User: The target is the mRNA interferase RelE/StbE from Pseudomonadota.

Target sequence: MPYELDFAESAAREWGKLDSTVKRQFAKKPTERLENPHVPSSRLHDMKDCYKIKLRASGYRLVYRVEDRTVTVFVIAVGKREKNRVYVDAQDR

Starting binder: ETLYELAVRLIKNALRLRLVPKDGGKSYLLIVEDKNGKLHLINFNAETEEGRLFKEAVDAIAERRRAQ

Model: All structures and binding changes discussed here are computed predictions, not measurements.

User: What is the expected affinity change for L29Y, in the binder's second strand?

Model: A decrease, so the starting binder remains the reference. Neither can be placed reliably on the target, which leaves the cause unknown.

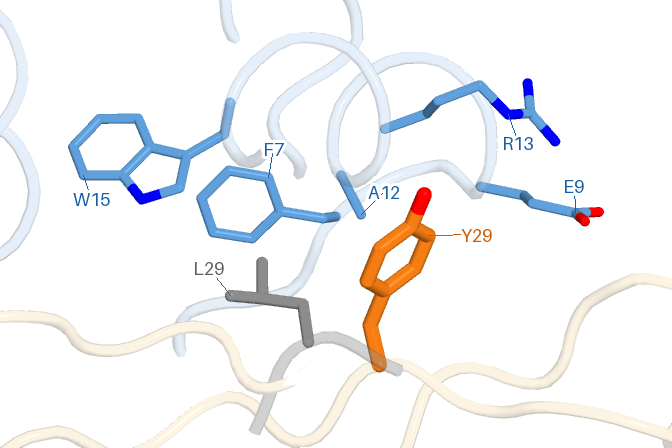
L29Y near target F7, A12 and W15, with the old side chain gray, the new one orange and target residues blue. In every panel, a dashed line is a polar contact in that particular model; the text goes by what most predictions agree on, which may be fewer bonds.

User: Is binding lost with I31R, on the same strand?

Model: Yes, predicted binding declines. The docking stays uncertain, so no contact can be blamed.

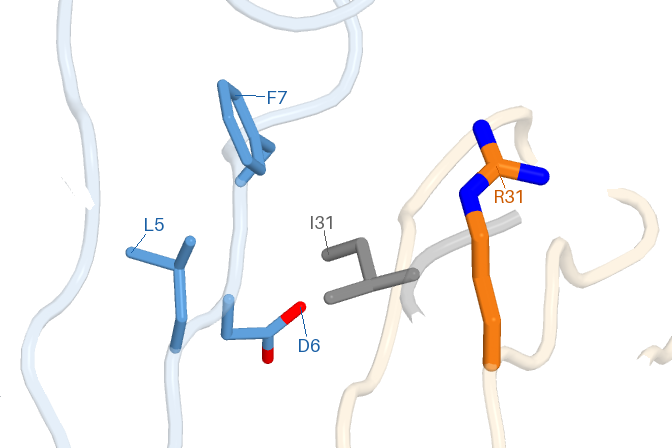
I31R beside target L5, D6 and F7.

User: Does V20F+I31T, spanning the first two strands, bind less or more avidly than the reference?

Model: Less avidly, by prediction. There is no dependable structure, and either mutation could be responsible.

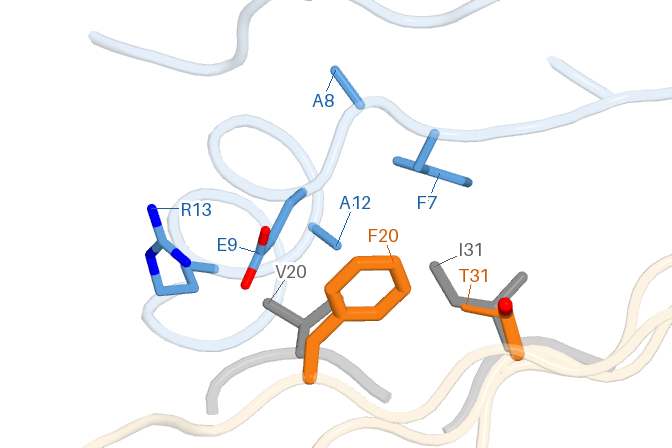
V20F+I31T near target F7, A8 and A12, with the old binder laid onto the new pose.

User: What change is expected from R16M+N43V, in the first and third strands?

Model: A decrease. The binding mode is again unresolved, and the two effects cannot be separated.

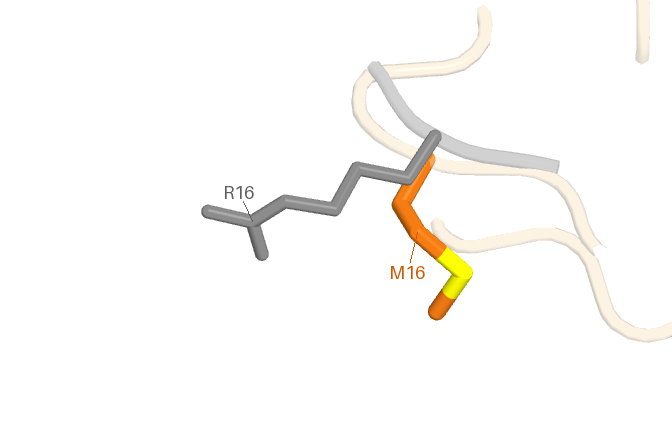
R16M, with the old binder laid onto the new pose and no target residue close enough to draw.

User: Is binding lost with E33R, in the second strand?

Model: No, predicted binding improves, and this mutant becomes the reference. It takes up a well-defined position, with R33 against target P2. Removing a negative charge near the target strand bearing E4 and D6 may relieve repulsion.

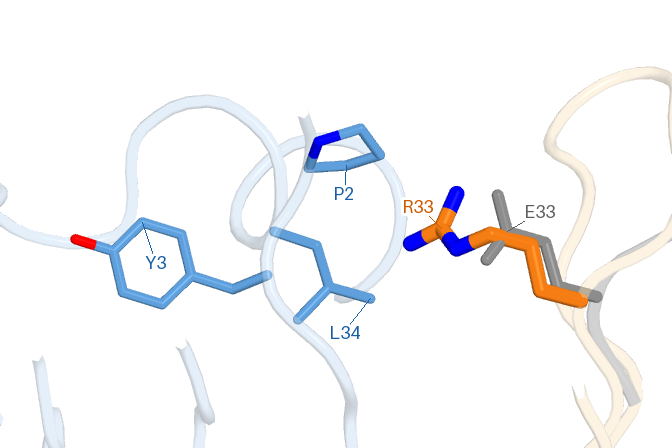
E33R beside target P2, Y3 and L34.

User: In the first strand, V20 rests on target F7 and A12, and P21 grazes target E9. Does V20S+P21S bind less or more avidly?

Model: Less avidly in the prediction, and its placement becomes uncertain. The serines probably sacrifice nonpolar contact, proline's rigidity, or both.

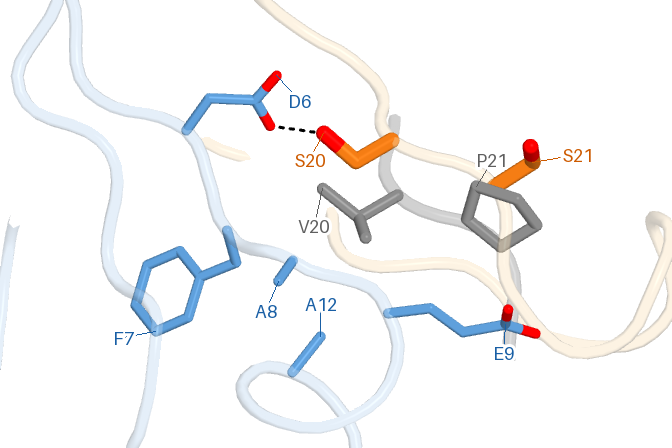
V20S+P21S near target F7, E9 and A12.

User: Like V20, binder L29 touches target F7 and A12, and it also reaches W15. What is expected of V20L+L29I?

Model: A large drop in affinity, with no reliable docking. Both side chains remain hydrophobic, which suggests that size or branching matters at one or both positions.

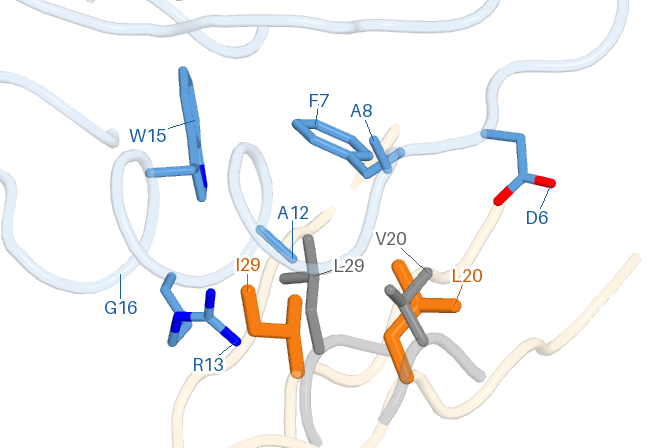
V20L+L29I near target F7, A12 and W15.

User: Binder I31 lies across L5, D6 and F7 of the target's strand. Is binding lost with I31V?

Model: Yes, modelled binding declines, and the complex is no longer well defined. Valine is one carbon smaller and may leave this patch underfilled.

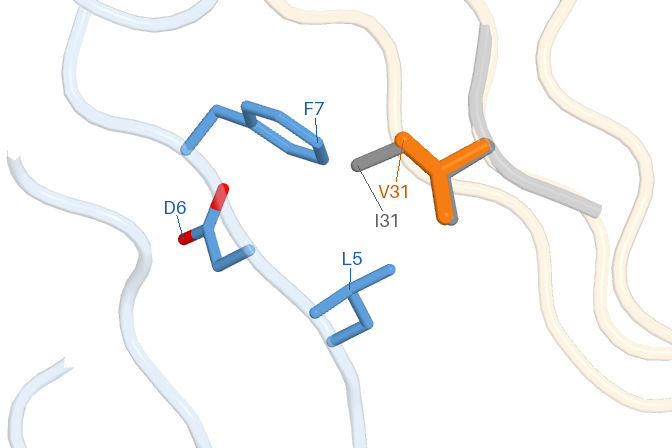
I31V beside target L5, D6 and F7.

User: K22, in the binder's first strand, meets A12 and R13 on a target helix. Does K22E bind less or more avidly?

Model: About equally, by prediction, so the reference stands. E22 keeps only the contact with target A12, while binder N43 gains a hydrogen bond to target K23. Reversing the charge appears to buy little, despite the nearby arginine.

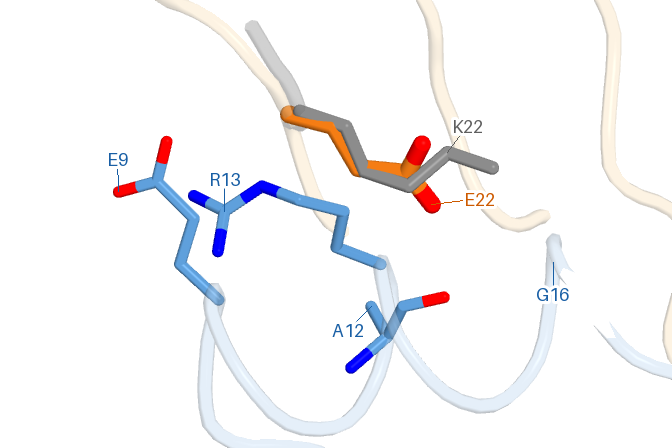
K22E near target E9, A12 and R13.

User: L41, in the third strand, contacts target W15 and F26. What is the expected affinity change for L41Y?

Model: A large decrease, and the binder's position becomes doubtful. Tyrosine's bulky ring and polar hydroxyl may fit poorly against this nonpolar patch.

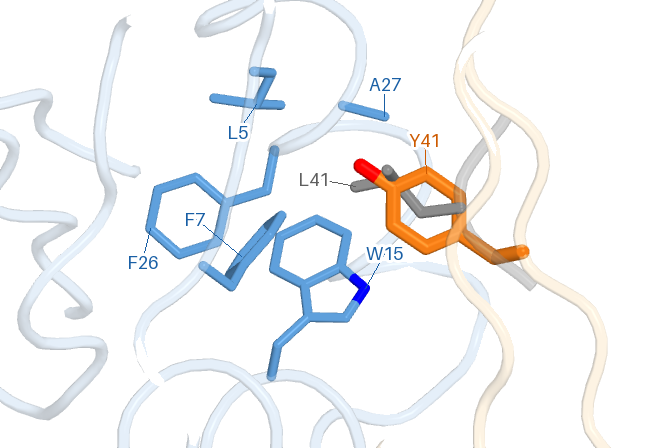
L41Y near target F7, W15 and F26.

User: Returning to K22, against target A12 and R13, is binding lost with K22I?

Model: No, predicted binding rises greatly, and K22I joins E33R in the reference. I22 keeps both contacts. Binder L41 now reaches target F7 and binder N43 meets target G16, although binder L29 leaves target W15 and binder D23 approaches the like-charged target E9. Since glutamate made little difference, the gain probably comes from a nonpolar side chain covering the alanine and the arginine's hydrocarbon stem.

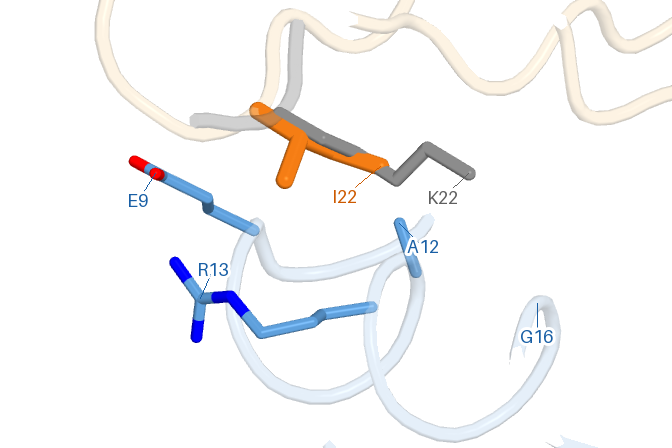
K22I near target A12, R13 and G16.

User: Binder R33 now only brushes target P2, Y3 and L34. Does R33Q bind less or more avidly?

Model: About equally in the prediction, so R33 stays. Q33 hydrogen-bonds to the target backbone at Y3 and L5 and lies against target E4, which also gains a contact with binder R16 and a salt bridge with binder R18. A positive charge at position 33 seems dispensable.

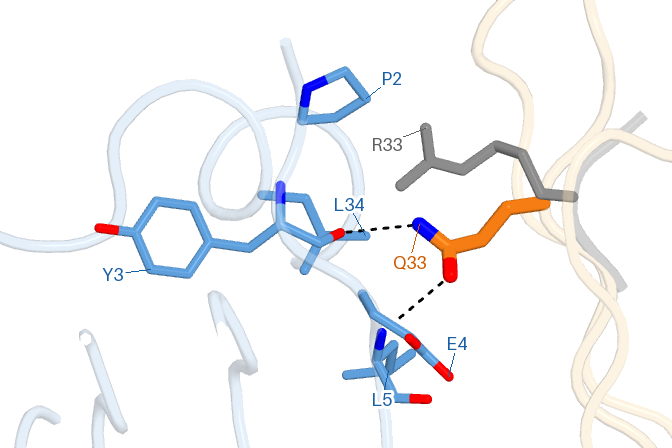
R33Q beside target Y3, E4 and L5.

User: R18, in the first strand, lies against target D6 and forms a salt bridge with it. What change is expected from R18F?

Model: A decrease in affinity. F18 still touches target D6 but cannot pair with its charge, which likely explains the loss.

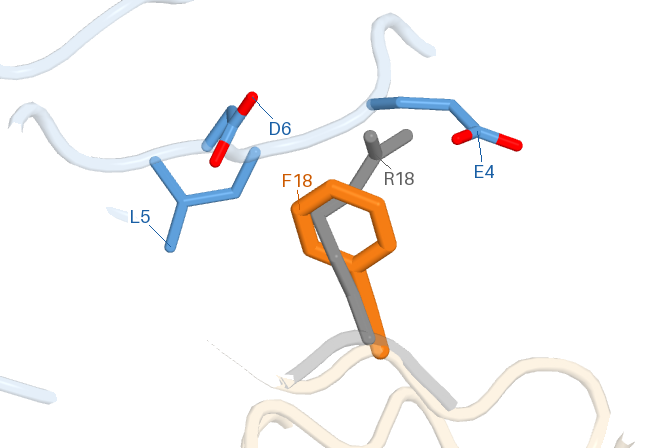
R18F beside target E4, L5 and D6.

User: K38, in the third strand, makes no lasting contact with the target. Is binding lost with K38E?

Model: No, predicted binding is essentially preserved, and the reference is unchanged. E38 also stays clear of the target, presumably why its charge matters little.

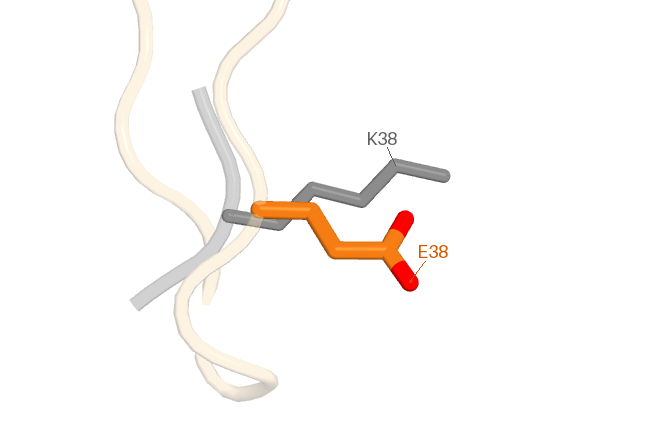
K38E, with no target residue close enough to draw.

User: With V20 seated on target F7 and A12, does V20A bind less or more avidly?

Model: Far less avidly, by prediction. A20 only skims target D6, F7 and A12, though binder L29 regains target W15. Alanine probably leaves a gap that valine fills.

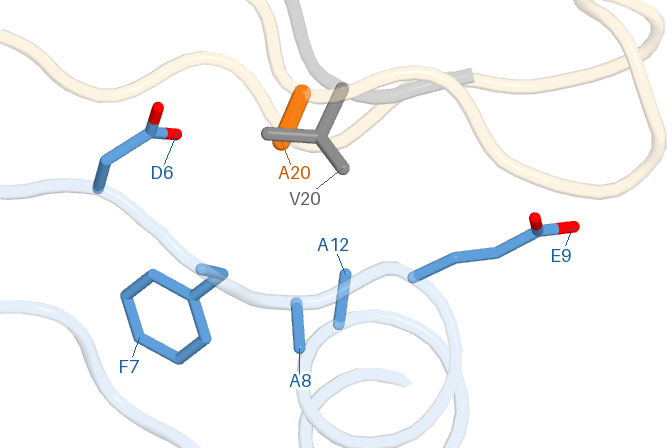
V20A near target D6, F7 and A12.

User: Binder R18 pairs with target D6, and binder L41 sits on target F7 and W15. What is the expected affinity change for R18K+L41F?

Model: A decrease. K18 keeps the salt bridge, F41 adds target L5 and A27, and binder L29 regains target W15. However, binder I31 loses target D6 and binder N43 loses target G16. The larger ring may displace its neighbours, but the lysine could also contribute.

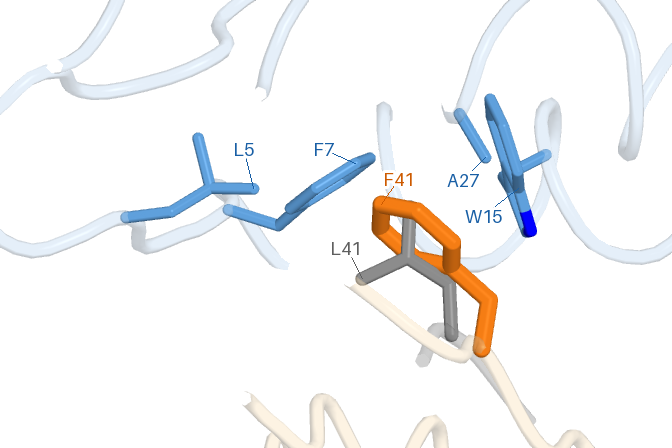
L41F near target L5, F7, W15 and A27.

User: In the third strand, K38 lacks a steady partner, while L39 contacts target L5, P30, T31 and L34. Is binding lost with K38E+L39I?

Model: No, predicted binding improves, and both mutations enter the reference. I39 rests on target T31 and L34, with a backbone hydrogen bond to T31, which E38 just grazes. Target E4 gains a contact with binder R16 and a salt bridge with binder R33. K38E alone was neutral, so L39I likely drives the gain, perhaps because β-branching suits a strand, though the pair may cooperate.

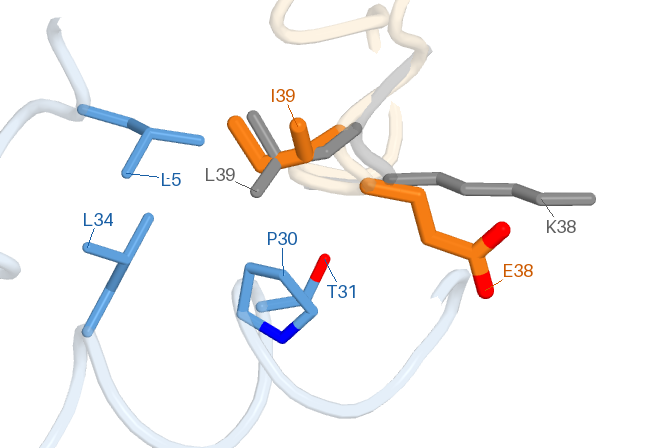
K38E+L39I near target L5, P30, T31 and L34.

User: Binder loop residue D23 forms a salt bridge with target R13 and a backbone hydrogen bond to the like-charged target E9, while I39 holds target T31 and L34. Does D23L+I39F bind less or more avidly?

Model: Less avidly in the prediction. L23 keeps the backbone bond and sheds the repulsion but loses the salt bridge. F39 touches target E4, L5 and L34 but leaves T31, and binder N43 gains a hydrogen bond to target K23. Losing either the salt bridge or the hold on target T31 could explain the decline.

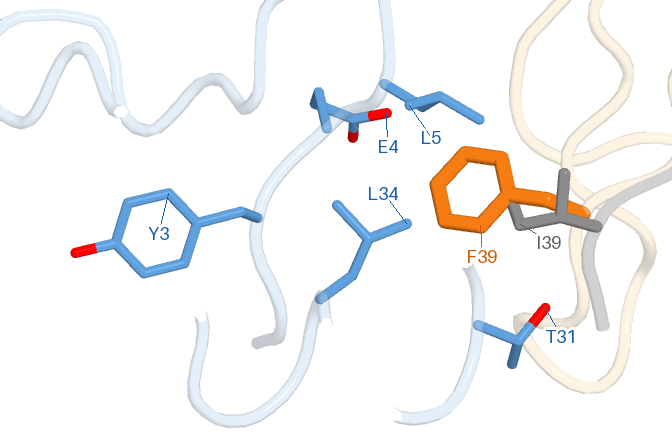
I39F near target E4, L5, T31 and L34.

User: Which design is best overall?

Model: The one carrying K22I+E33R+K38E+L39I, which has a confidently modelled interface and is predicted to bind far better than the start.

Final binder: ETLYELAVRLIKNALRLRLVPIDGGKSYLLIVRDKNGEIHLINFNAETEEGRLFKEAVDAIAERRRAQ

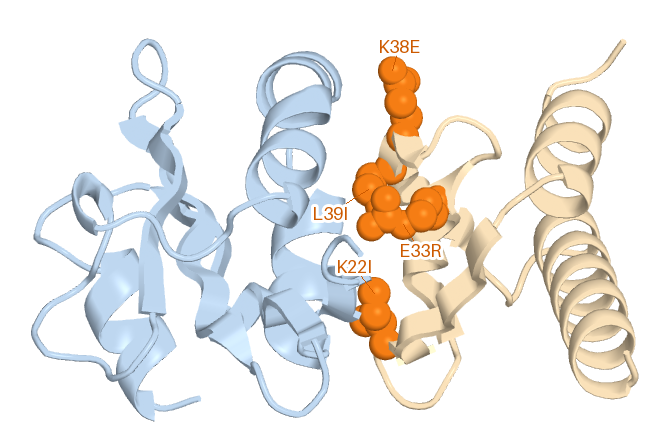
The final complex, with the target pale blue, the binder pale orange and side chains that differ from the start as orange spheres.

User: What does this target want from a binder?

Model: The predictions favor a sheet of medium-sized aliphatic side chains. Binder V20, I22 and L29 gather around target A12. Binder I31 covers target L5 to F7, binder L41 meets target F7 and W15, and binder I39 holds target T31 and L34.

Around that core, they favor polar partners for the target's charges: binder R18 for target D6, binder R16 and R33 for target E4, and binder D23 for target R13. Glutamine also serves at position 33.

They disfavor glutamate at binder position 33, phenylalanine at 18, shrinking V20 or I31, and a charge at 31. Every mutant with an aromatic ring at 20, 29, 39 or 41 also fares worse, though several carry a second mutation, so close fit appears to matter more than added bulk.